User: The target is the carboxypeptidase regulatory-like domain-containing protein from Hydrogenophaga: MPPFLSRPAARWAPVLLTGALAWPGLSSAHSLLLVCQPAADNMVQCKGEFSDGSDAAGMAVSVKAYDERVLAKGTLGGDSTWRFHPPEGEYFVRLEDGGEHSVEVDHTDVKP
The starting antibody Fv, numbered sequentially along each chain: VH: QITLKESGPTLVKPTQTLTLTCTVSGFSLTKYDVHWIRQPPGKALEWLGVIYKTGATDYNAAFMSRLTITKDNSKNQVVLTMNNMDPVDTATYYCARMEEFNADDDYWGQGTLVTVSS VL: DIQMTQSPSSLSASVGDRVTITCKASQDVGQFVAWYQQKPGKAPKLLIYDGSKRATGVPDRFSGSGYGTDFTFTISSLQPEDIATYFCQQDVMAPYTFGQGTKLEIK

A model of the two together, with the target as the first chain:
Amino acid sequence: MPPFLSRPAARWAPVLLTGALAWPGLSSAHSLLLVCQPAADNMVQCKGEFSDGSDAAGMAVSVKAYDERVLAKGTLGGDSTWRFHPPEGEYFVRLEDGGEHSVEVDHTDVKP
Amino acid sequence: QITLKESGPTLVKPTQTLTLTCTVSGFSLTKYDVHWIRQPPGKALEWLGVIYKTGATDYNAAFMSRLTITKDNSKNQVVLTMNNMDPVDTATYYCARMEEFNADDDYWGQGTLVTVSS
Amino acid sequence: DIQMTQSPSSLSASVGDRVTITCKASQDVGQFVAWYQQKPGKAPKLLIYDGSKRATGVPDRFSGSGYGTDFTFTISSLQPEDIATYFCQQDVMAPYTFGQGTKLEIK
């Protein structure tokens, strides 16, 4: 006969409390939106805004290679737009609000 | 407690290759870019290049024919190599962590003076 | 390359004076100008970034303004500890070039 077999009376403590606030309701009341389109003179024009309709004027915008090299850098103007000459090859455009929120548009999504 | 520290020779003869090591602490080289900047005595700062968190590099075109920046993420080391040193390359060399946007602070090493002299 | 032309190259002022240093970029850099303070034997210290934003822990007597090509750095009331050389830098595109510096002395 095998000796005494002890099973752990594993009462999982109720898992609690996953973090008080796991809900997206603490995500900002707005999200960044970015649309980039071909423009005159072989340029690309991007427009940013927040999902609640507030403008994104003055926000940081960059054009990057996929290896994160910085190809161009600027800010959205008063009309919440920015123009650049597209580099050859693969790139993406990133709009960001200071590090917590960002949105990216791949060069293949630059469409009229 | 973010720190960067440059180490390497302080005296180099003309035509020799300079190798400097930047040892970092308090952050990961996989998450932050590191720049090299130099300053000739009594003169302006000169940006030399950057190694990005990805390992990609950009160099100042004035130096790119003789400048290489590499890193070892596991050793927390960024290495500057500059060939064919000349007396005009005498400078204090700095490594620095600088951010692309929202640079509400940056972090510089203390610098190391490299003298190029016969 | 974008050249940063800084002026004056040196100046003397008294404690309490308003000090103004200018920097001109050879082409449009947007807001992407930083200002550094460098004391003898020390690495540069960032004071101002994005043309006008103060870095962490920088006293509010230091300010910056400008956009495009013309930038100004101001110390509103000079203090004895402000003896240093001051540099502007553009950080819009590599190479991230610096001005030649302004040596500030207190008389």

Advisor: All structures and binding effects here are computed predictions, not measurements.

User: The first candidate puts serine in place of heavy Thr54, leucine in place of heavy Glu100 and tryptophan in place of heavy Phe101. The originals respectively touch target Asp67 and Glu68; Lys64, Val70 and Lys73; and Ala60, Ser62, Lys73 and Glu96. What happens?

Advisor: The modelled interface deteriorates sharply, with no reliable pose. Leucine cannot keep glutamate's salt bridge to target Lys64, which may contribute.

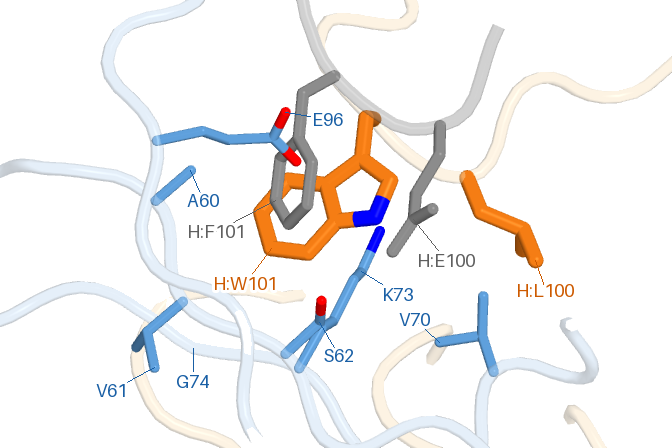
Heavy Trp101 and Leu100 (orange), the old side chains (gray), and target residues including Val70 and Lys73 (blue). Each close-up shows one of several predicted models, with close polar atoms joined by dashes; the description keeps to bonds found in a majority of the models.

User: What about tyrosine in place of heavy Lys53, tryptophan in place of heavy Thr57 and serine in place of heavy Asn102? Lysine and threonine graze target Glu68 and Arg69; asparagine hydrogen-bonds to target Gly98's backbone.

Advisor: The modelled interface deteriorates badly. The antibody's placement becomes uncertain, and no single mutation can be blamed.

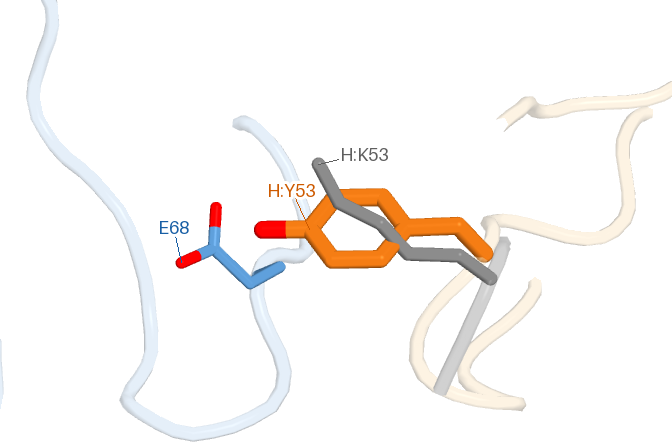
Tyrosine in place of heavy Lys53, near target Glu68.

User: And aspartate in place of light Phe32, which rests against target Lys73, Gly74 and Thr75?

Advisor: The modelled interface improves, making this the baseline. Aspartate keeps the Gly74 contact and hydrogen-bonds to Thr75's backbone and side chain, probably suiting these polar groups. Elsewhere, heavy Tyr52 gains a hydrogen bond to target Val70's backbone, and heavy Asp58 a salt bridge to target Arg69.

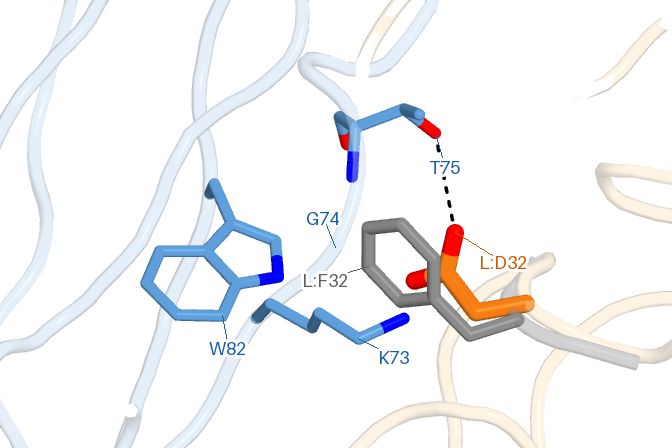
Aspartate in place of light Phe32, near target Gly74 and Thr75.

User: Light Asp91 hydrogen-bonds through its backbone to target Lys73. How does tryptophan fare in its place?

Advisor: Severe deterioration follows, leaving no dependable model of the interface. The bulky ring may not fit, and it removes a negative charge near that lysine.

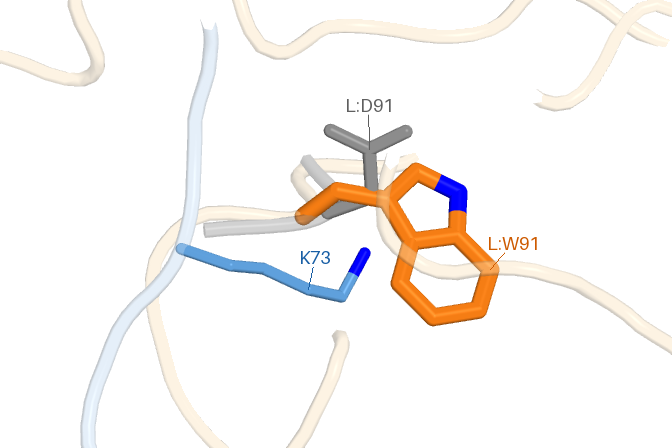
Tryptophan in place of light Asp91, near target Lys73.

User: What about lysine in place of light Gln31, which hydrogen-bonds to target Thr75?

Advisor: The modelled interface deteriorates. Lysine only brushes target Gly58, Thr75 and Leu76, and light Asp91 loses its bond to target Lys73. The missing hydrogen bonds are a plausible cause.

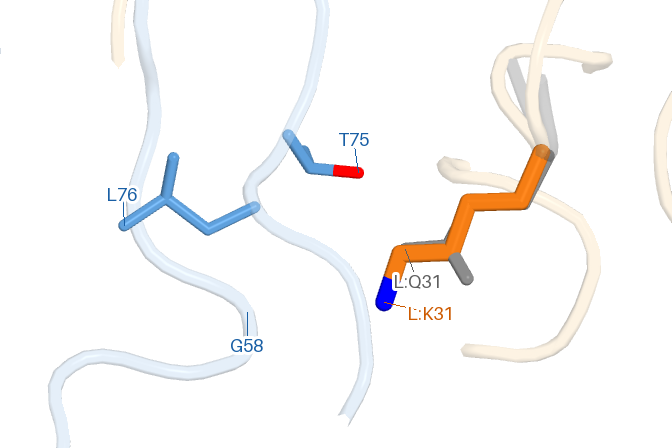
Lysine in place of light Gln31, near target Thr75.

User: Next come leucine in place of heavy Tyr52, valine in place of heavy Phe101 and arginine in place of light Lys53. Tyrosine contacts target Arg69 and Val70, phenylalanine target Ala60, Glu96 and Gly98, and lysine grazes target Gly58. The result?

Advisor: Together they make the modelled interface deteriorate greatly, and no trustworthy pose emerges. Removing two aromatic rings may cost too much packing.

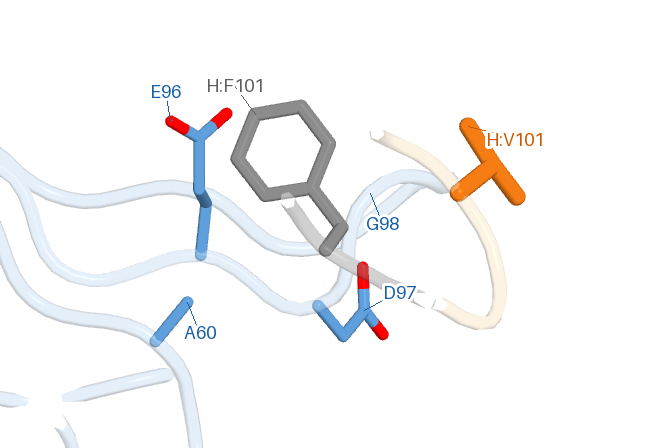
Valine in place of heavy Phe101, near target Ala60 and Glu96.

User: What does tryptophan in place of heavy Phe101 do alone, at that patch of target Ala60, Glu96 and Gly98?

Advisor: The modelled interface holds about level, so the baseline stays. Tryptophan keeps the Glu96 and Gly98 contacts. Light Asp50 replaces light Gln31 in bonding to target Thr75, so gains may offset losses.

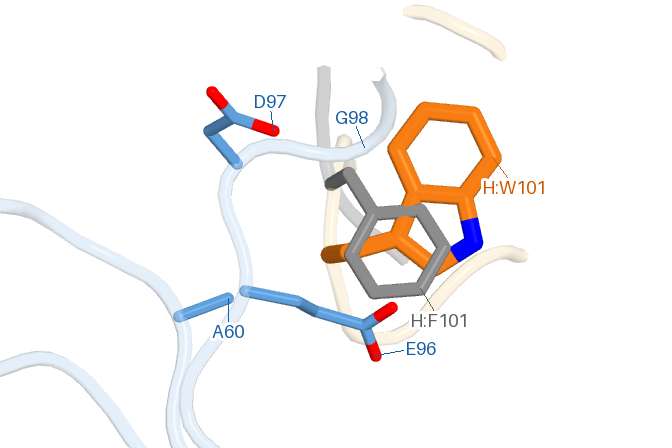
Tryptophan in place of heavy Phe101, near target Glu96 and Gly98.

User: And leucine in place of heavy Asp58, the salt-bridge partner of target Arg69?

Advisor: Here the modelled interface deteriorates. Leucine merely skims target Val70, and light Asp32 loses its bonds to target Thr75. Losing the charge pair probably matters.

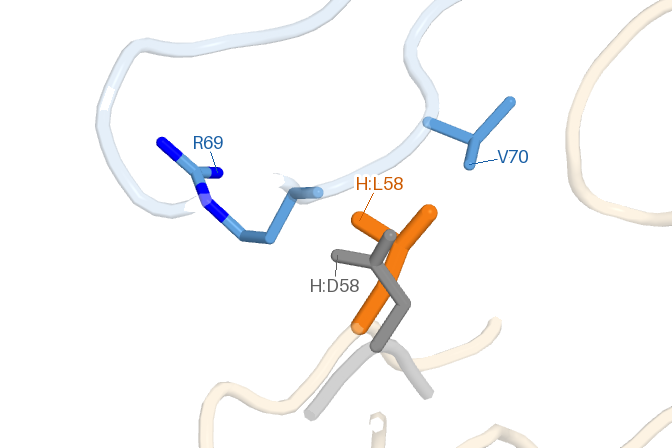
Leucine in place of heavy Asp58, near target Arg69 and Val70.

User: What about glutamate in place of heavy Asp58, opposite the same arginine?

Advisor: The modelled interface deteriorates steeply. Despite the retained charge, the salt bridge disappears and glutamate only grazes target Val70. The pairing seems to need aspartate's shorter reach.

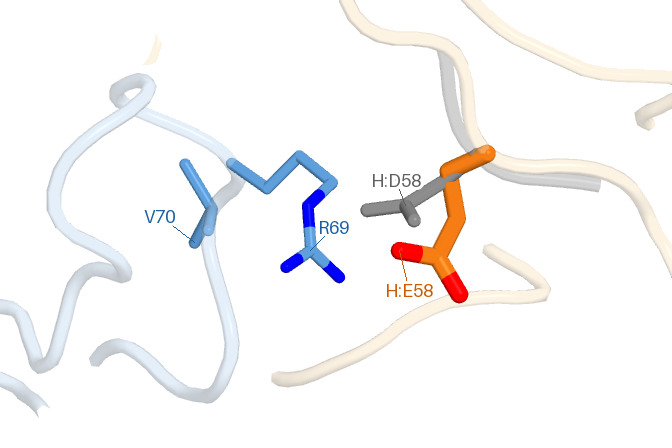
Glutamate in place of heavy Asp58, near target Arg69 and Val70.

User: Light Val92 shares a backbone-to-backbone hydrogen bond with target Lys73. What if isoleucine takes its place?

Advisor: There is a large deterioration in the modelled interface. That bond survives, while light Asp32 loses one to target Thr75. The contacts hardly explain so big an effect.

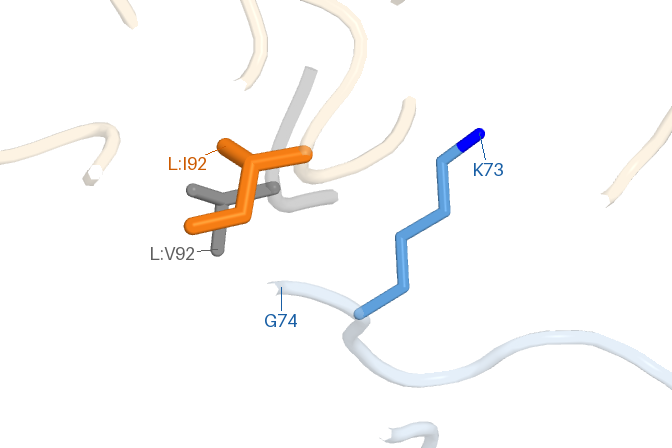
Isoleucine in place of light Val92, near target Lys73.

User: How about leucine in place of heavy Phe101, which lies against target Ala60, Glu96 and Gly98?

Advisor: The modelled interface neither improves nor deteriorates appreciably, and phenylalanine stays. Leucine packs only against Glu96, suggesting the ring is dispensable in this baseline.

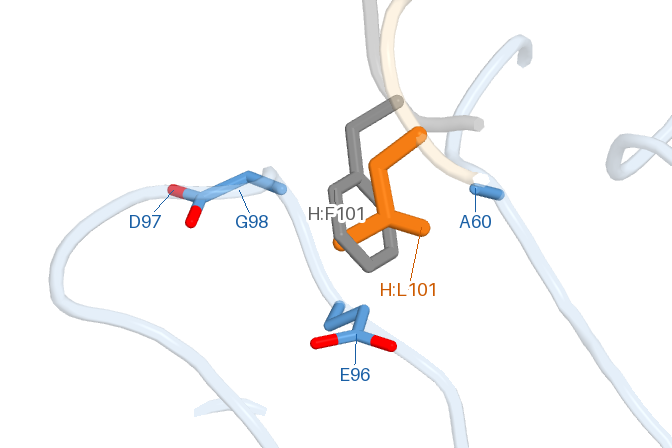
Leucine in place of heavy Phe101, near target Glu96.

User: Suppose that leucine mutation comes with aspartate in place of heavy Ser28 and glycine in place of heavy Glu100? Serine has no lasting target contact; glutamate sits near the like-charged target Glu96.

Advisor: The modelled interface deteriorates. Leucine touches target Ala60, Glu96 and Gly98, while the other two make no lasting contact. Glycine might loosen the loop, though its effect is not isolated.

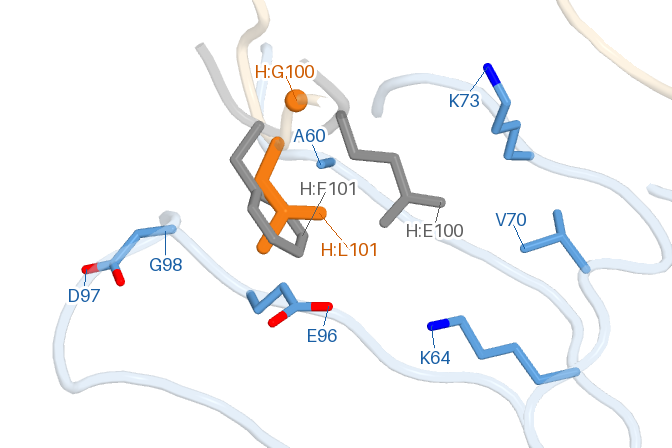
Heavy Leu101 and Gly100 mutations, near target Lys64 and Glu96.

User: What of lysine in place of heavy Ala56, glutamine in place of heavy Asp58 and glutamine in place of light Asp32? Both heavy residues contact target Arg69; the light one holds target Gly74 and Thr75.

Advisor: This candidate's modelled interface deteriorates drastically, without a credible pose. Adding positive charge while removing negative charge beside Arg69 could repel it.

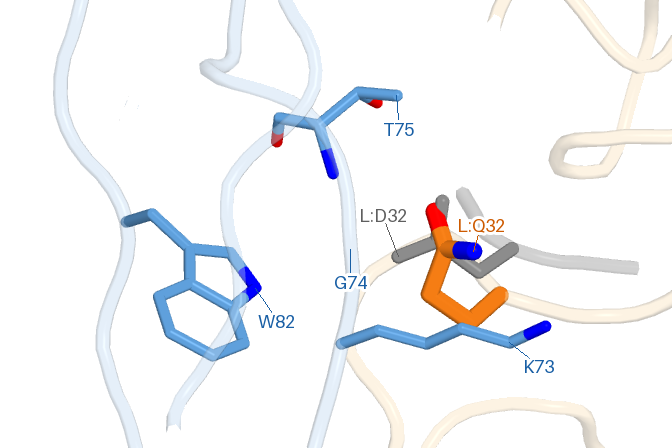
Glutamine in place of light Asp32, near target Gly74 and Thr75.

User: And asparagine in place of heavy Tyr52, which lies against target Arg69 and Val70 and bonds to the latter's backbone?

Advisor: The modelled interface deteriorates severely, and the pose is unresolved. Asparagine is probably too short to supply both the packing and the hydrogen bond.

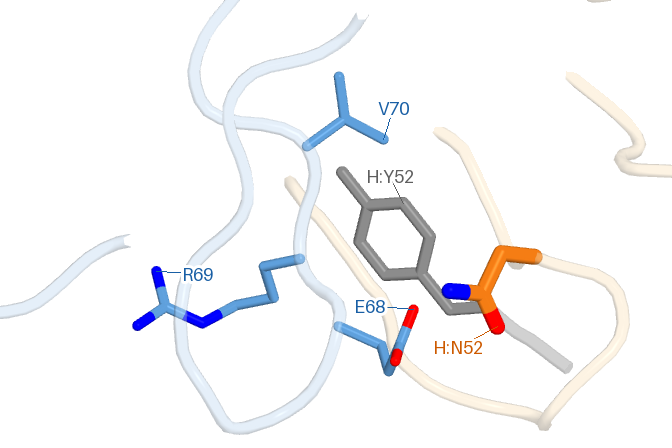
Asparagine in place of heavy Tyr52, near target Arg69 and Val70.

User: Consider serine in place of heavy Thr54, lysine in place of light Gln31 and methionine in place of light Asp32. Threonine touches target Glu68 and bonds to target Asp67's backbone; both light residues bond to target Thr75. What follows?

Advisor: The modelled interface improves, and all three enter the baseline. Serine keeps the Asp67 bond, lysine lies against Thr75, and methionine covers target Lys73 and Gly74. Heavy Glu100 regains its backbone bond to target Lys73, while heavy Phe101 leaves target Glu96 and Gly98. Packing may compensate for lost hydrogen bonds, but no mutation earns sole credit; the lysine was unfavorable alone.

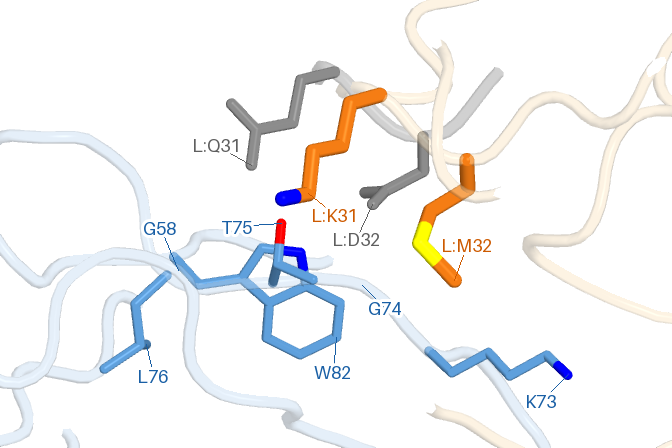
Light Met32 and Lys31 mutations, near target Lys73, Gly74 and Thr75.

User: Heavy Phe101 now touches target Ala60, Val61, Ser62 and Lys73. What does tropyophan in its place do here?

Advisor: The modelled interface deteriorates greatly. Tryptophan sits against target Glu96 and Gly98 instead, and light Lys31 loses target Thr75. Though tolerated earlier, the larger ring apparently cannot fit phenylalanine's present site.

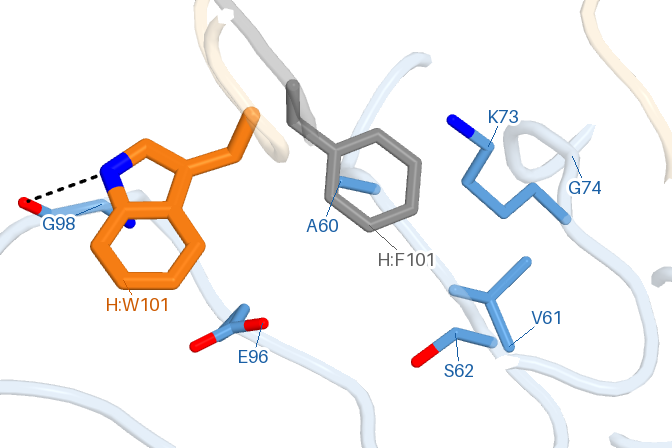
Tryptophan in place of heavy Phe101, near target Ser62 and Glu96.

User: What about histidine in place of light Val92, whose backbone bonds to that of target Lys73?

Advisor: With histidine the modelled interface improves, giving a new baseline. The existing bond remains, and the side chain adds another to Lys73's backbone. That likely explains the gain, since neither valine's nor isoleucine's side chain can hydrogen-bond.

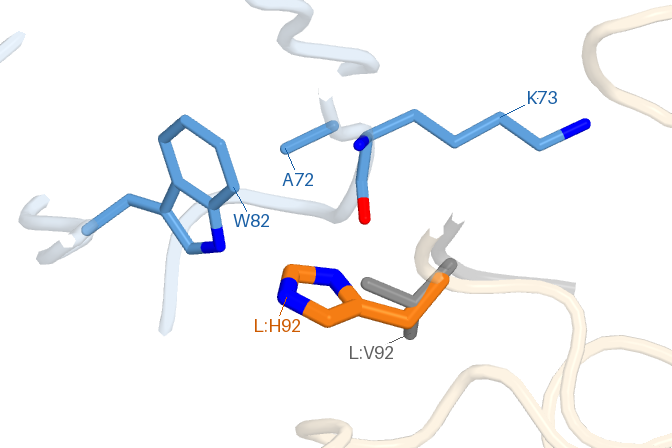
Histidine in place of light Val92, near target Lys73.

User: And tyrosine in place of heavy Ala56, which touches target Asp67 and Arg69?

Advisor: The modelled interface deteriorates. Tyrosine keeps both contacts, but heavy Ser54 loses its bond to target Asp67, and light Lys31 leaves target Thr75. The added bulk may shift the antibody.

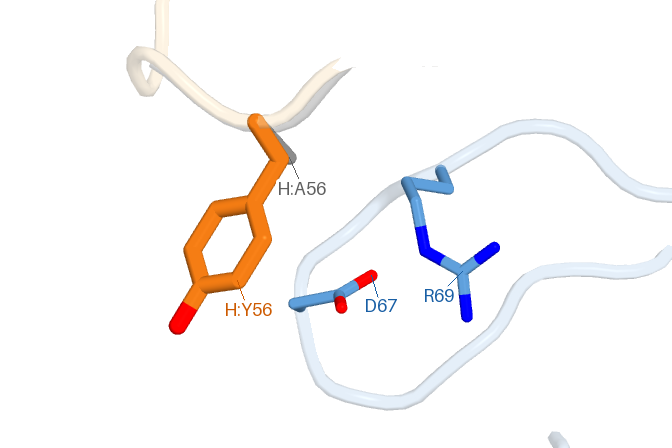
Tyrosine in place of heavy Ala56, near target Asp67 and Arg69.

User: Which candidate is best overall?

Advisor: The one carrying heavy Ser54 and light Lys31, Met32 and His92. Its interface is confidently modelled and greatly improved over the start: VH: QITLKESGPTLVKPTQTLTLTCTVSGFSLTKYDVHWIRQPPGKALEWLGVIYKSGATDYNAAFMSRLTITKDNSKNQVVLTMNNMDPVDTATYYCARMEEFNADDDYWGQGTLVTVSS VL: DIQMTQSPSSLSASVGDRVTITCKASQDVGKMVAWYQQKPGKAPKLLIYDGSKRATGVPDRFSGSGYGTDFTFTISSLQPEDIATYFCQQDHMAPYTFGQGTKLEIK

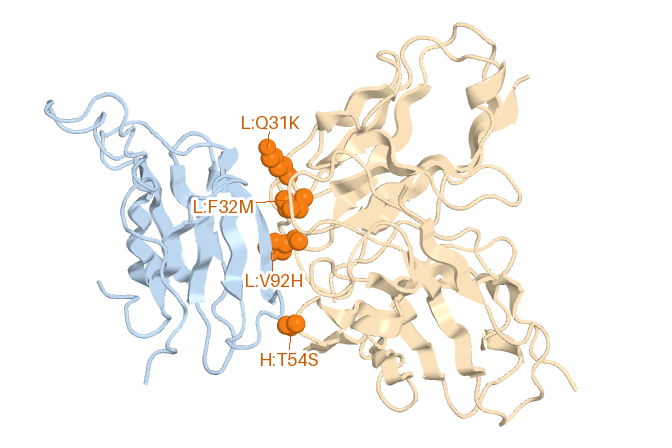
The final complex, with the target pale blue, the antibody pale orange and mutated side chains as orange spheres.

User: What does this target want from a binder?

Advisor: Around target Asp67 to Val70, the predictions favor aromatic heavy Tyr52, a small hydroxyl side chain at heavy 54, compact heavy Ala56, and short, acidic heavy Asp58 facing target Arg69.

Along the strands, they favor acidic heavy Glu100 and light Asp91 pairing with target Lys64 and Lys73, and heavy Phe101 covering target Ala60 to Ser62. Light His92 supplies hydrogen bonds to target Lys73's backbone, while light Lys31 and Met32, favored in combination with heavy Ser54, lay long side chains along target Lys73 to Thr75.

They disfavor bulky rings at heavy 56 and light 91, isoleucine at light 92, and the tested replacements of heavy Tyr52 and Asp58. Tryptophan at heavy 101 is neutral at best, and costly once phenylalanine packs along the strand.